# Designing a nanobody against a Flavobacterium DUF3887 protein

The target was a DUF3887 domain-containing protein from Flavobacterium. Its binding site combined an aromatic-rich helical surface with neighbouring strands and loops, and included several lysines and arginines.

Target sequence: MKKVLLLWFLLVGFNMAFAQNQMQKNAIENFTIQYNNNDFDKIYESFSPKMQSAYSKKYYFSFFATVKKSRGSLLSVQLVDYSEKAQKSRAQYTGHFEYGSAIIRITMNAQNQIIGIYIKKENLL

Starting nanobody: QVQLVESGGGLVQAGGSLRLSCAASGFAIRDYATYWYRQAPGKEREWVAAIRPDDGYTRYADSVKGRFTISRDNAKNTVYLQMNSLKPEDTAVYYCNVLRLKEGLEPEEYWGQGTQVTVSA

Predicted structure:
């Protein structure tokens, strides 16, 4: 009982907010469609004003074009971690791309805007 | 080690000018988008100006357009806010903030401690 409860608390405590909110579910669904269709303008429009202002639109388009060239289309995603803190949410996925798997992590504010996207080839990073 | 320090605040009469400095140490400010924010007593922090690292494009809040100018000196590792035609409504603590999107668009962000600007009628 004590060891089972400890394991349960470690898993639950590490991922206190197990249920992924609808904003994050919509975000990964929209990202998958937009990324696969090279609709990088739509991805950009989902960013917070601060994230949009950090770099030129050309910079962001070049980033996604480079990811698309190296990884291909995104075929499926698997949620591996989810958390909420201080009115922000973070969802991490294993992304199964045409040319291999990568980590996708989307951070969102409470205004349904993306404030960070992480895509990297390395393992759990 | 990593620091972002504002300076140049003070008391000034309406119609006067001040230049705020945001000096970076421990990192190269040219790699970061730089923002100026301000917070007046009893109000929410509001954005004032920004300058982008890649093309140097500047943006301003409507309330300061034509009066304030943001600029960057990469050699001094410093961003400036030149404030002209100051009004009592510009009275606030001014904060410098920098943001870079690292590998994979992951945010790396630092804030300064703020510098007080007081504009007397």
């Amino acid at each position: 009982m004590k060891k089972v409860l400890l394991l349960w608390f470690l898993l639950v405590g590490f991922n206190m907010a197990f249920a992924q909110n609808q904003m994050q579910k919509n975000a990964i669904e929209n990202f998958t469609i937009q990324y696969n269709n090279n609709d990088f303008d739509k991805i950009y429009e989902s960013f917070s004003p601060k994230m949009q202002s950090a770099y030129s639109k050309k910079y962001y388009f070049s980033f996604f074009a480079t990811v698309k060239k190296s990884r291909g289309s995104l075929l499926s995603v698997q949620l591996v971690d989810y958390s909420e803190k201080a009115q922000k949410s973070r969802a991490q996925y294993t992304g199964h791309f045409e040319y291999g798997s990568a980590i996708i992590r989307i951070t969102m504010n409470a205004q349904n805007q993306i404030i960070g996207i992480y895509i990297k080839k390395e393992n759990l990073l | 080690q990593v620091q972002l320090v504002e300076s140049g605040g003070g008391l000034v009469q309406a119609g006067g000018s001040l230049r705020l400095s945001c000096a970076a140490s421990g990192f190269a400010i040219r790699d970061y988008a730089t923002y100026w924010y301000r917070q007046a007593p009893g109000k929410e922090r509001e954005w004032v100006a920004a300058i982008r690292p890649d093309d140097g494009y500047t943006r301003y809040a409507d309330s300061v357009k034509g009066r304030f100018t943001i600029s960057r000196d990469n050699a001094k590792n410093t961003v400036y806010l030149q404030m002209n035609s100051l009004k009592p409504e510009d009275t606030a603590v001014y904060y410098c903030n920098v943001l870079r999107l690292k590998e994979g668009l992951e945010p790396e962000e630092y804030w300064g401690q703020g510098t007080q600007v007081t504009v007397s009628a």

Numbering ran sequentially along each chain, without an antibody scheme. All structures and binding outcomes were computational predictions, and none was measured. Each mutant was made from, and compared with, the best design so far, called the baseline.

## Acidic residues in CDR3 and CDR2

The first replacement, E to Q at position 106 in CDR3, was predicted to be neutral, and the baseline stood. Glutamine still lay against target Y118 and exchanged a salt bridge to target R105 for a hydrogen bond, suggesting that an uncharged polar group could serve here.

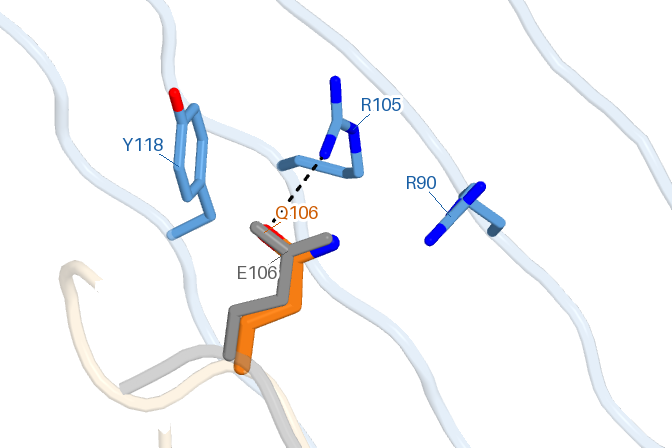
E to Q at position 106 near target R90, R105 and Y118, with the old side chain gray, the new one orange and target residues blue. Here and below, any dashes link polar atoms that lie close in one sampled model; the discussion ignores those that don't recur across predictions.

In CDR2, D to Y at position 54 was expected to leave affinity about the same and was not kept. Aspartate had touched target Y55 and hydrogen-bonded to target S56, whereas tyrosine found no lasting partner. Those bonds therefore appeared dispensable.

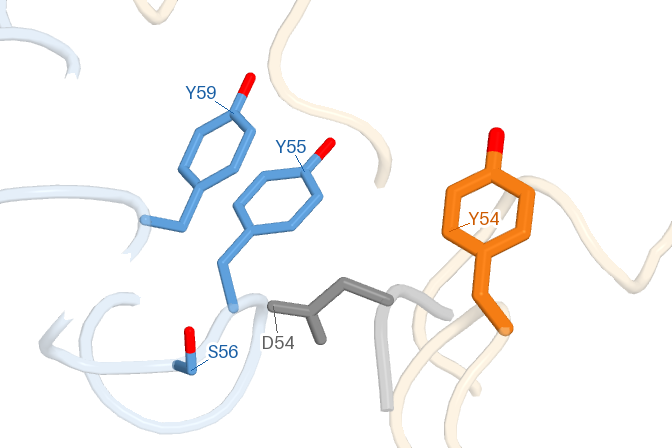
D to Y at position 54, beside target Y55, S56 and Y59.

## The helical surface around target K50 and Y55

Changing L to M at position 101 in CDR3 was predicted to be beneficial, and this mutant became the baseline. Methionine kept the packing against target M51 and Y55 and the backbone hydrogen bond to the latter, but lost contact with target Y60. Its flexible chain may have fitted more comfortably, although the contacts did not explain the gain.

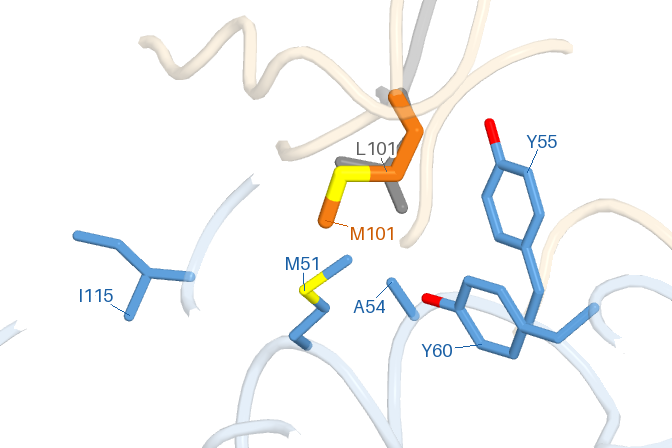
L to M at position 101, among target M51, Y55 and Y60.

Nearby, L to K at position 99 was expected to reduce affinity sharply, so leucine stayed. It had rested against target K50, and the mutant could not be placed reliably on the target. Bringing two positive charges together was a plausible cause.

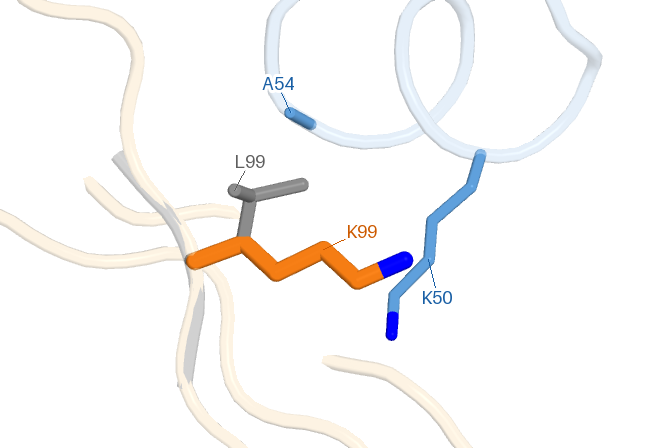
L to K at position 99, overlaid on the baseline pose near target K50 and A54.

The CDR2 replacement R to A at position 52 was predicted to be strongly deleterious and was dropped. Arginine had stretched along target S53, A54, Y55 and S56. A methyl group probably could not cover that surface, and no dependable binding orientation emerged.

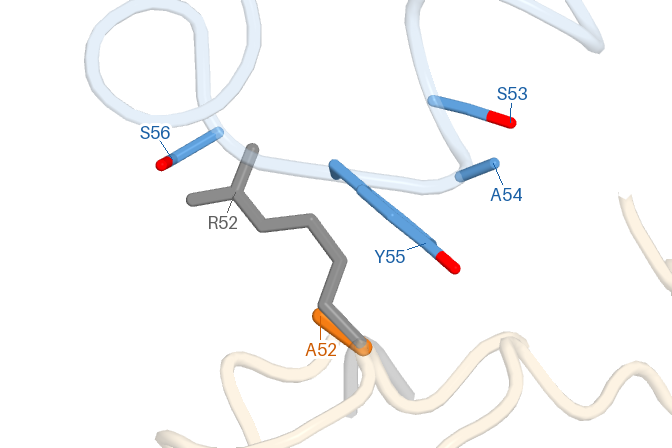
R to A at position 52, overlaid on the baseline pose beside target S53 to S56.

With Y to I at position 35 in CDR1, affinity was expected to fall, and tyrosine was retained. Isoleucine still touched target K50 but had no hydroxyl to bond with that residue's backbone or with target S53. The binder's framework Y37 also lost its hydrogen bond to target K50, so packing alone seemed insufficient.

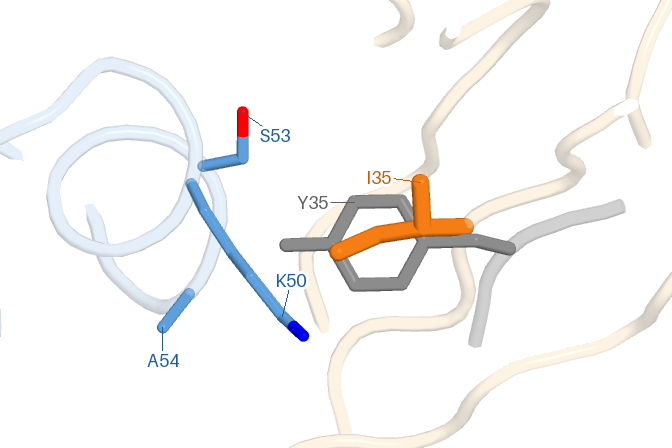
Y to I at position 35, facing target K50, S53 and A54.

## The strand face and the CDR1 rim

Shortening E to D at position 106 was predicted to be neutral and was not adopted. Aspartate kept the contacts with target R105 and Y118 and added a salt bridge to target R90. As with glutamine, the details of charge pairing here seemed to matter little.

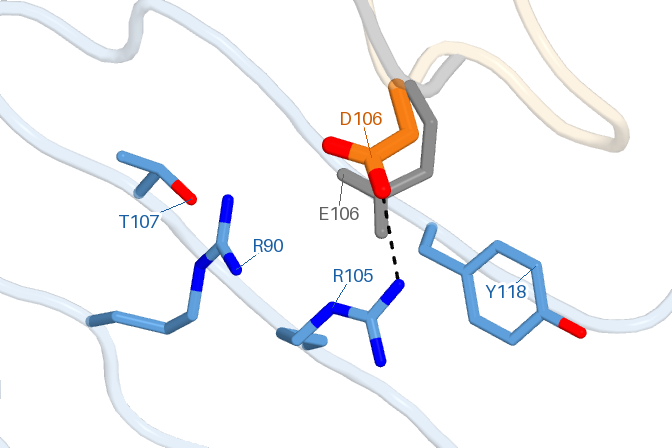
E to D at position 106, with target R90, R105 and Y118.

In CDR1, D to N at position 31 was expected to enhance affinity and was carried forward. Both residues only grazed target Y55, while binder R52 lost contact with target A54. Removing a negative charge at the rim may have helped, but the contacts offered no clear reason.

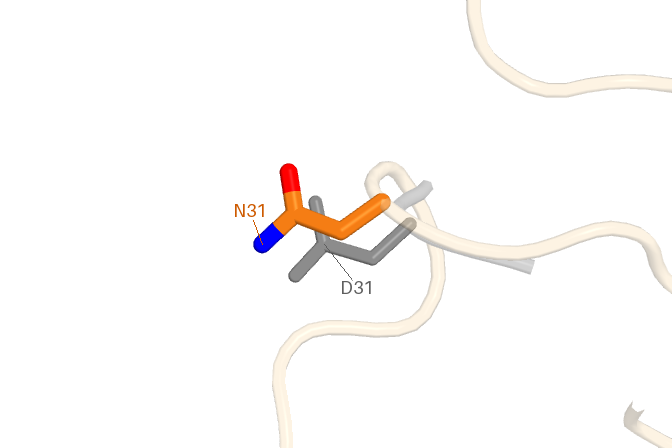
D to N at position 31, with no target residue close enough to draw.

The next mutant combined N to D at position 31, M to F at position 101 and E to S at position 103. It was predicted to be highly deleterious and was discarded. Phenylalanine touched target A54 as well as Y55, while serine gave up the salt bridge to target K120. Since the favourable change at binder position 31 was also undone, no single cause could be assigned.

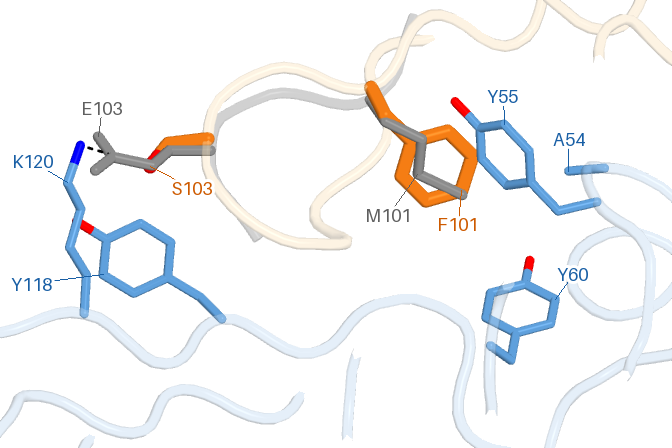
M to F at position 101 and E to S at position 103, near target A54, Y55, Y118 and K120.

Together, E to S at position 103, E to D at position 106 and P to T at position 107 were expected to reduce affinity greatly, leaving the baseline unchanged. Threonine hydrogen-bonded to the backbone of target I115, where proline had packed. Aspartate gained a backbone bond to target I117 but lost the salt bridge that glutamate made to target R90 in this baseline. Serine again lost target K120, a suspect shared with the previous mutant but never isolated.

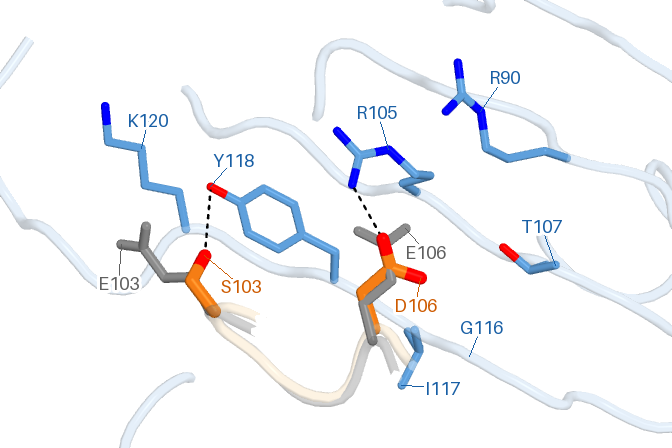
E to D at position 106 and E to S at position 103, near target R90, R105, Y118 and K120.

Combining R to S at position 30, E to D at position 103 and G to S at position 104 was predicted to be beneficial, and all three entered the baseline. Position 30 had no stable target contact before or after. Aspartate preserved the salt bridge to target K120, binder S104 settled against target Y118, and binder E106 gained a backbone hydrogen bond with target I117. CDR3 may have fitted the strand better, though the credit could not be divided.

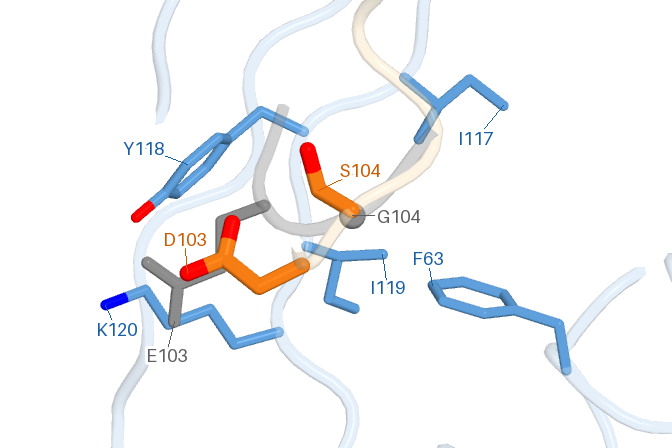
E to D at position 103 and G to S at position 104, beside target F63, I117, Y118 and K120.

## The residues facing target K50 and A54

Enlarging L to F at position 99 was expected to reduce affinity substantially, and the mutant was set aside. The ring reached target M51 and A54 in addition to K50, but binder D54 lost packing and binder D103 lost its salt bridge to target K120. The extra bulk may have displaced other parts of the interface.

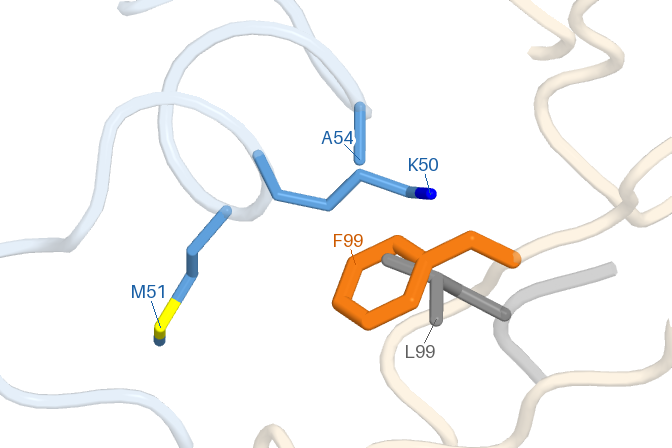
L to F at position 99, against target K50, M51 and A54.

A mutant carrying N to I at position 31, R to H at position 52 and N to T at position 97 was predicted to be severely deleterious and was not kept. It yielded no trustworthy model of the complex. Arginine had lain along target Y55 and S56, and binder N97 had hydrogen-bonded to target K50, contacts the shorter replacements perhaps could not reach.

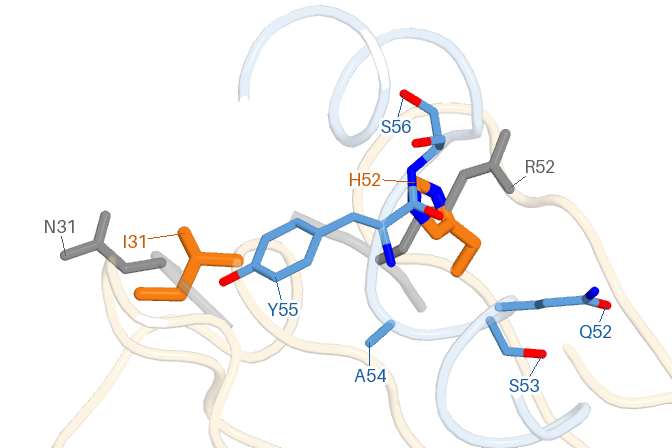
R to H at position 52 and N to I at position 31, near target A54, Y55 and S56.

The combination of A to Q at position 33, N to E at position 97 and D to E at position 103 was expected to reduce affinity steeply and was rejected. Its placement on the target was uncertain. Glutamate had already served at 103, so suspicion fell on crowding where binder A33 met target A54, or on disturbed bonding around target K50.

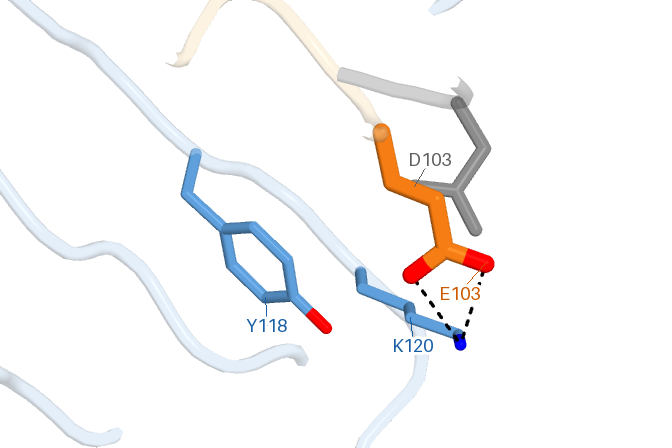
D to E at position 103, beside target Y118 and K120.

## The CDR3 tip and its supporting contacts

Replacing S to F at position 104, E to D at position 106 and P to T at position 107 was predicted to be strongly deleterious, and the baseline held. No convincing bound arrangement was found. Aspartate alone had been neutral earlier, so likelier causes were a bulky ring beside target Y118 or loss of the rigid proline near target I115.

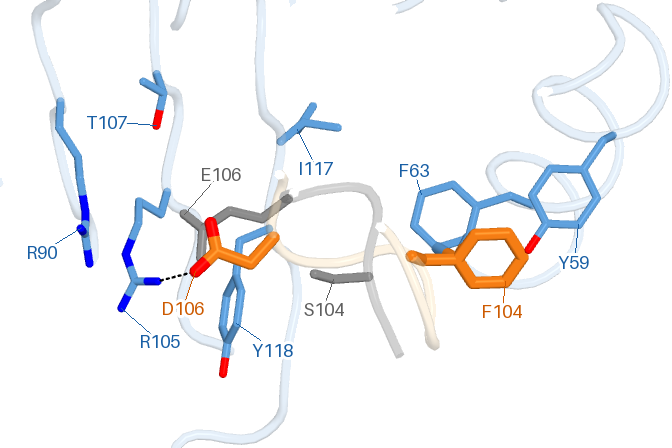
E to D at position 106 and S to F at position 104, near target F63, R90, R105 and Y118.

For L to P at position 105, a large reduction in affinity was expected, so leucine remained. Proline kept a backbone hydrogen bond with target I117 and still touched target Y60 and F63, but no longer packed against target F64 and I117. It apparently filled this hydrophobic patch less completely and may also have strained the loop.

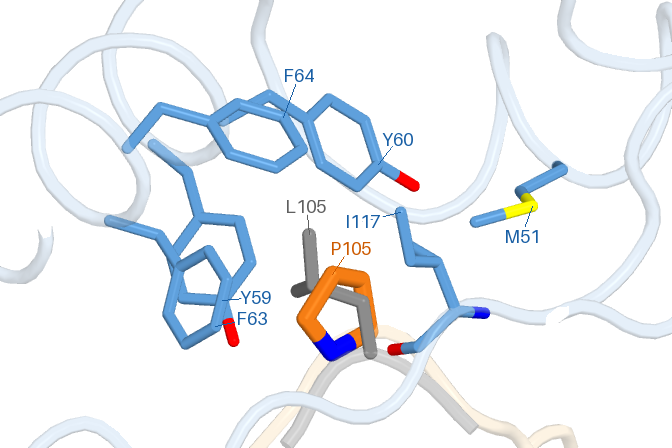
L to P at position 105, among target Y60, F63, F64 and I117.

Further along CDR3, E to S at position 109 was predicted to be highly deleterious and was discarded. The salt bridge to target K50 disappeared with nothing in its place, and binder E106 lost its backbone bond with target I117. Unlike the charge at binder position 106, this one appeared important.

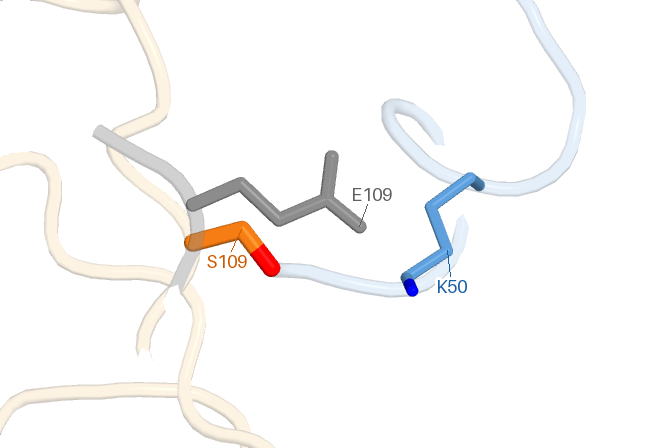
E to S at position 109, opposite target K50.

Making Y to F at position 32, R to K at position 52 and S to R at position 104 together was expected to reduce affinity greatly, and none was kept. The complex could not be modelled with confidence. Binder Y32 had only brushed target Y55. Lysine may have failed to reproduce arginine's packing on target Y55 and S56, or the new arginine may have crowded target Y118.

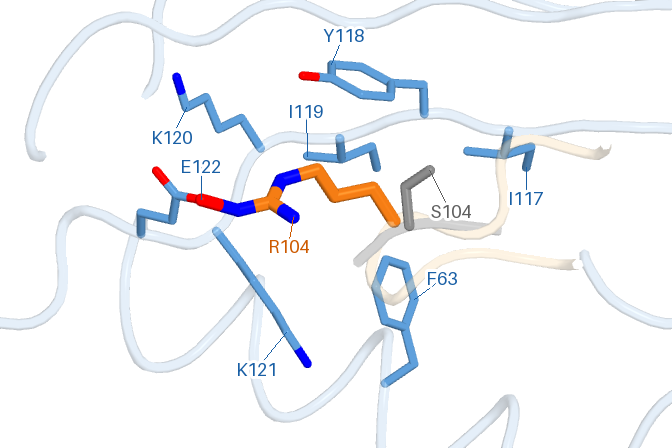
S to R at position 104, near target F63, Y118 and K120.

## The whole interface

The best design carried R to S at position 30, D to N at position 31, L to M at position 101, E to D at position 103 and G to S at position 104. Together these were expected to enhance affinity greatly over the start, and the interface was modelled with confidence.

Final nanobody: QVQLVESGGGLVQAGGSLRLSCAASGFAISNYATYWYRQAPGKEREWVAAIRPDDGYTRYADSVKGRFTISRDNAKNTVYLQMNSLKPEDTAVYYCNVLRMKDSLEPEEYWGQGTQVTVSA

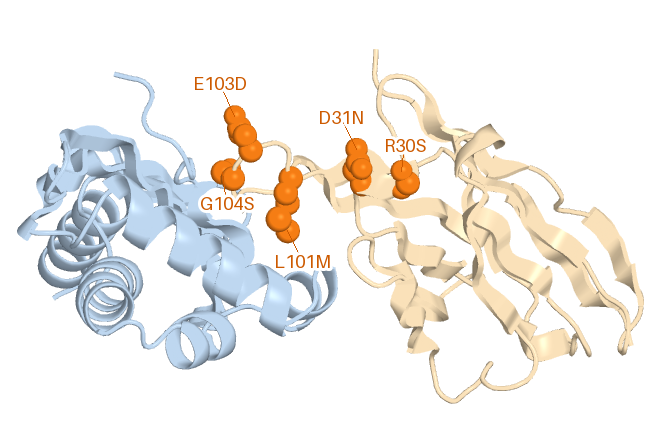
The final complex, with the target pale blue, the binder pale orange and side chains differing from the start as orange spheres.

The predictions favoured surrounding target K50 with the binder's acidic E109, hydrogen-bonding Y35 and aliphatic L99, accompanied by Y37 and N97. They also favoured the long binder R52 along target Y55 and S56, flexible M101 against target Y55, and hydrophobic L105 in the patch formed by target Y60, F63, F64 and I117. At the binder's rim, asparagine was preferred to aspartate at 31. Combined replacements suggested, less firmly, an acid at 103 for target K120 and small residues at 33 and 104, while positions 54 and 106 tolerated the single replacements tried.

The binder changes to avoid were positive charge or aromatic bulk at 99, proline at 105, and removal of R52, Y35 or E109. Additional contacts did not by themselves mean better predicted affinity.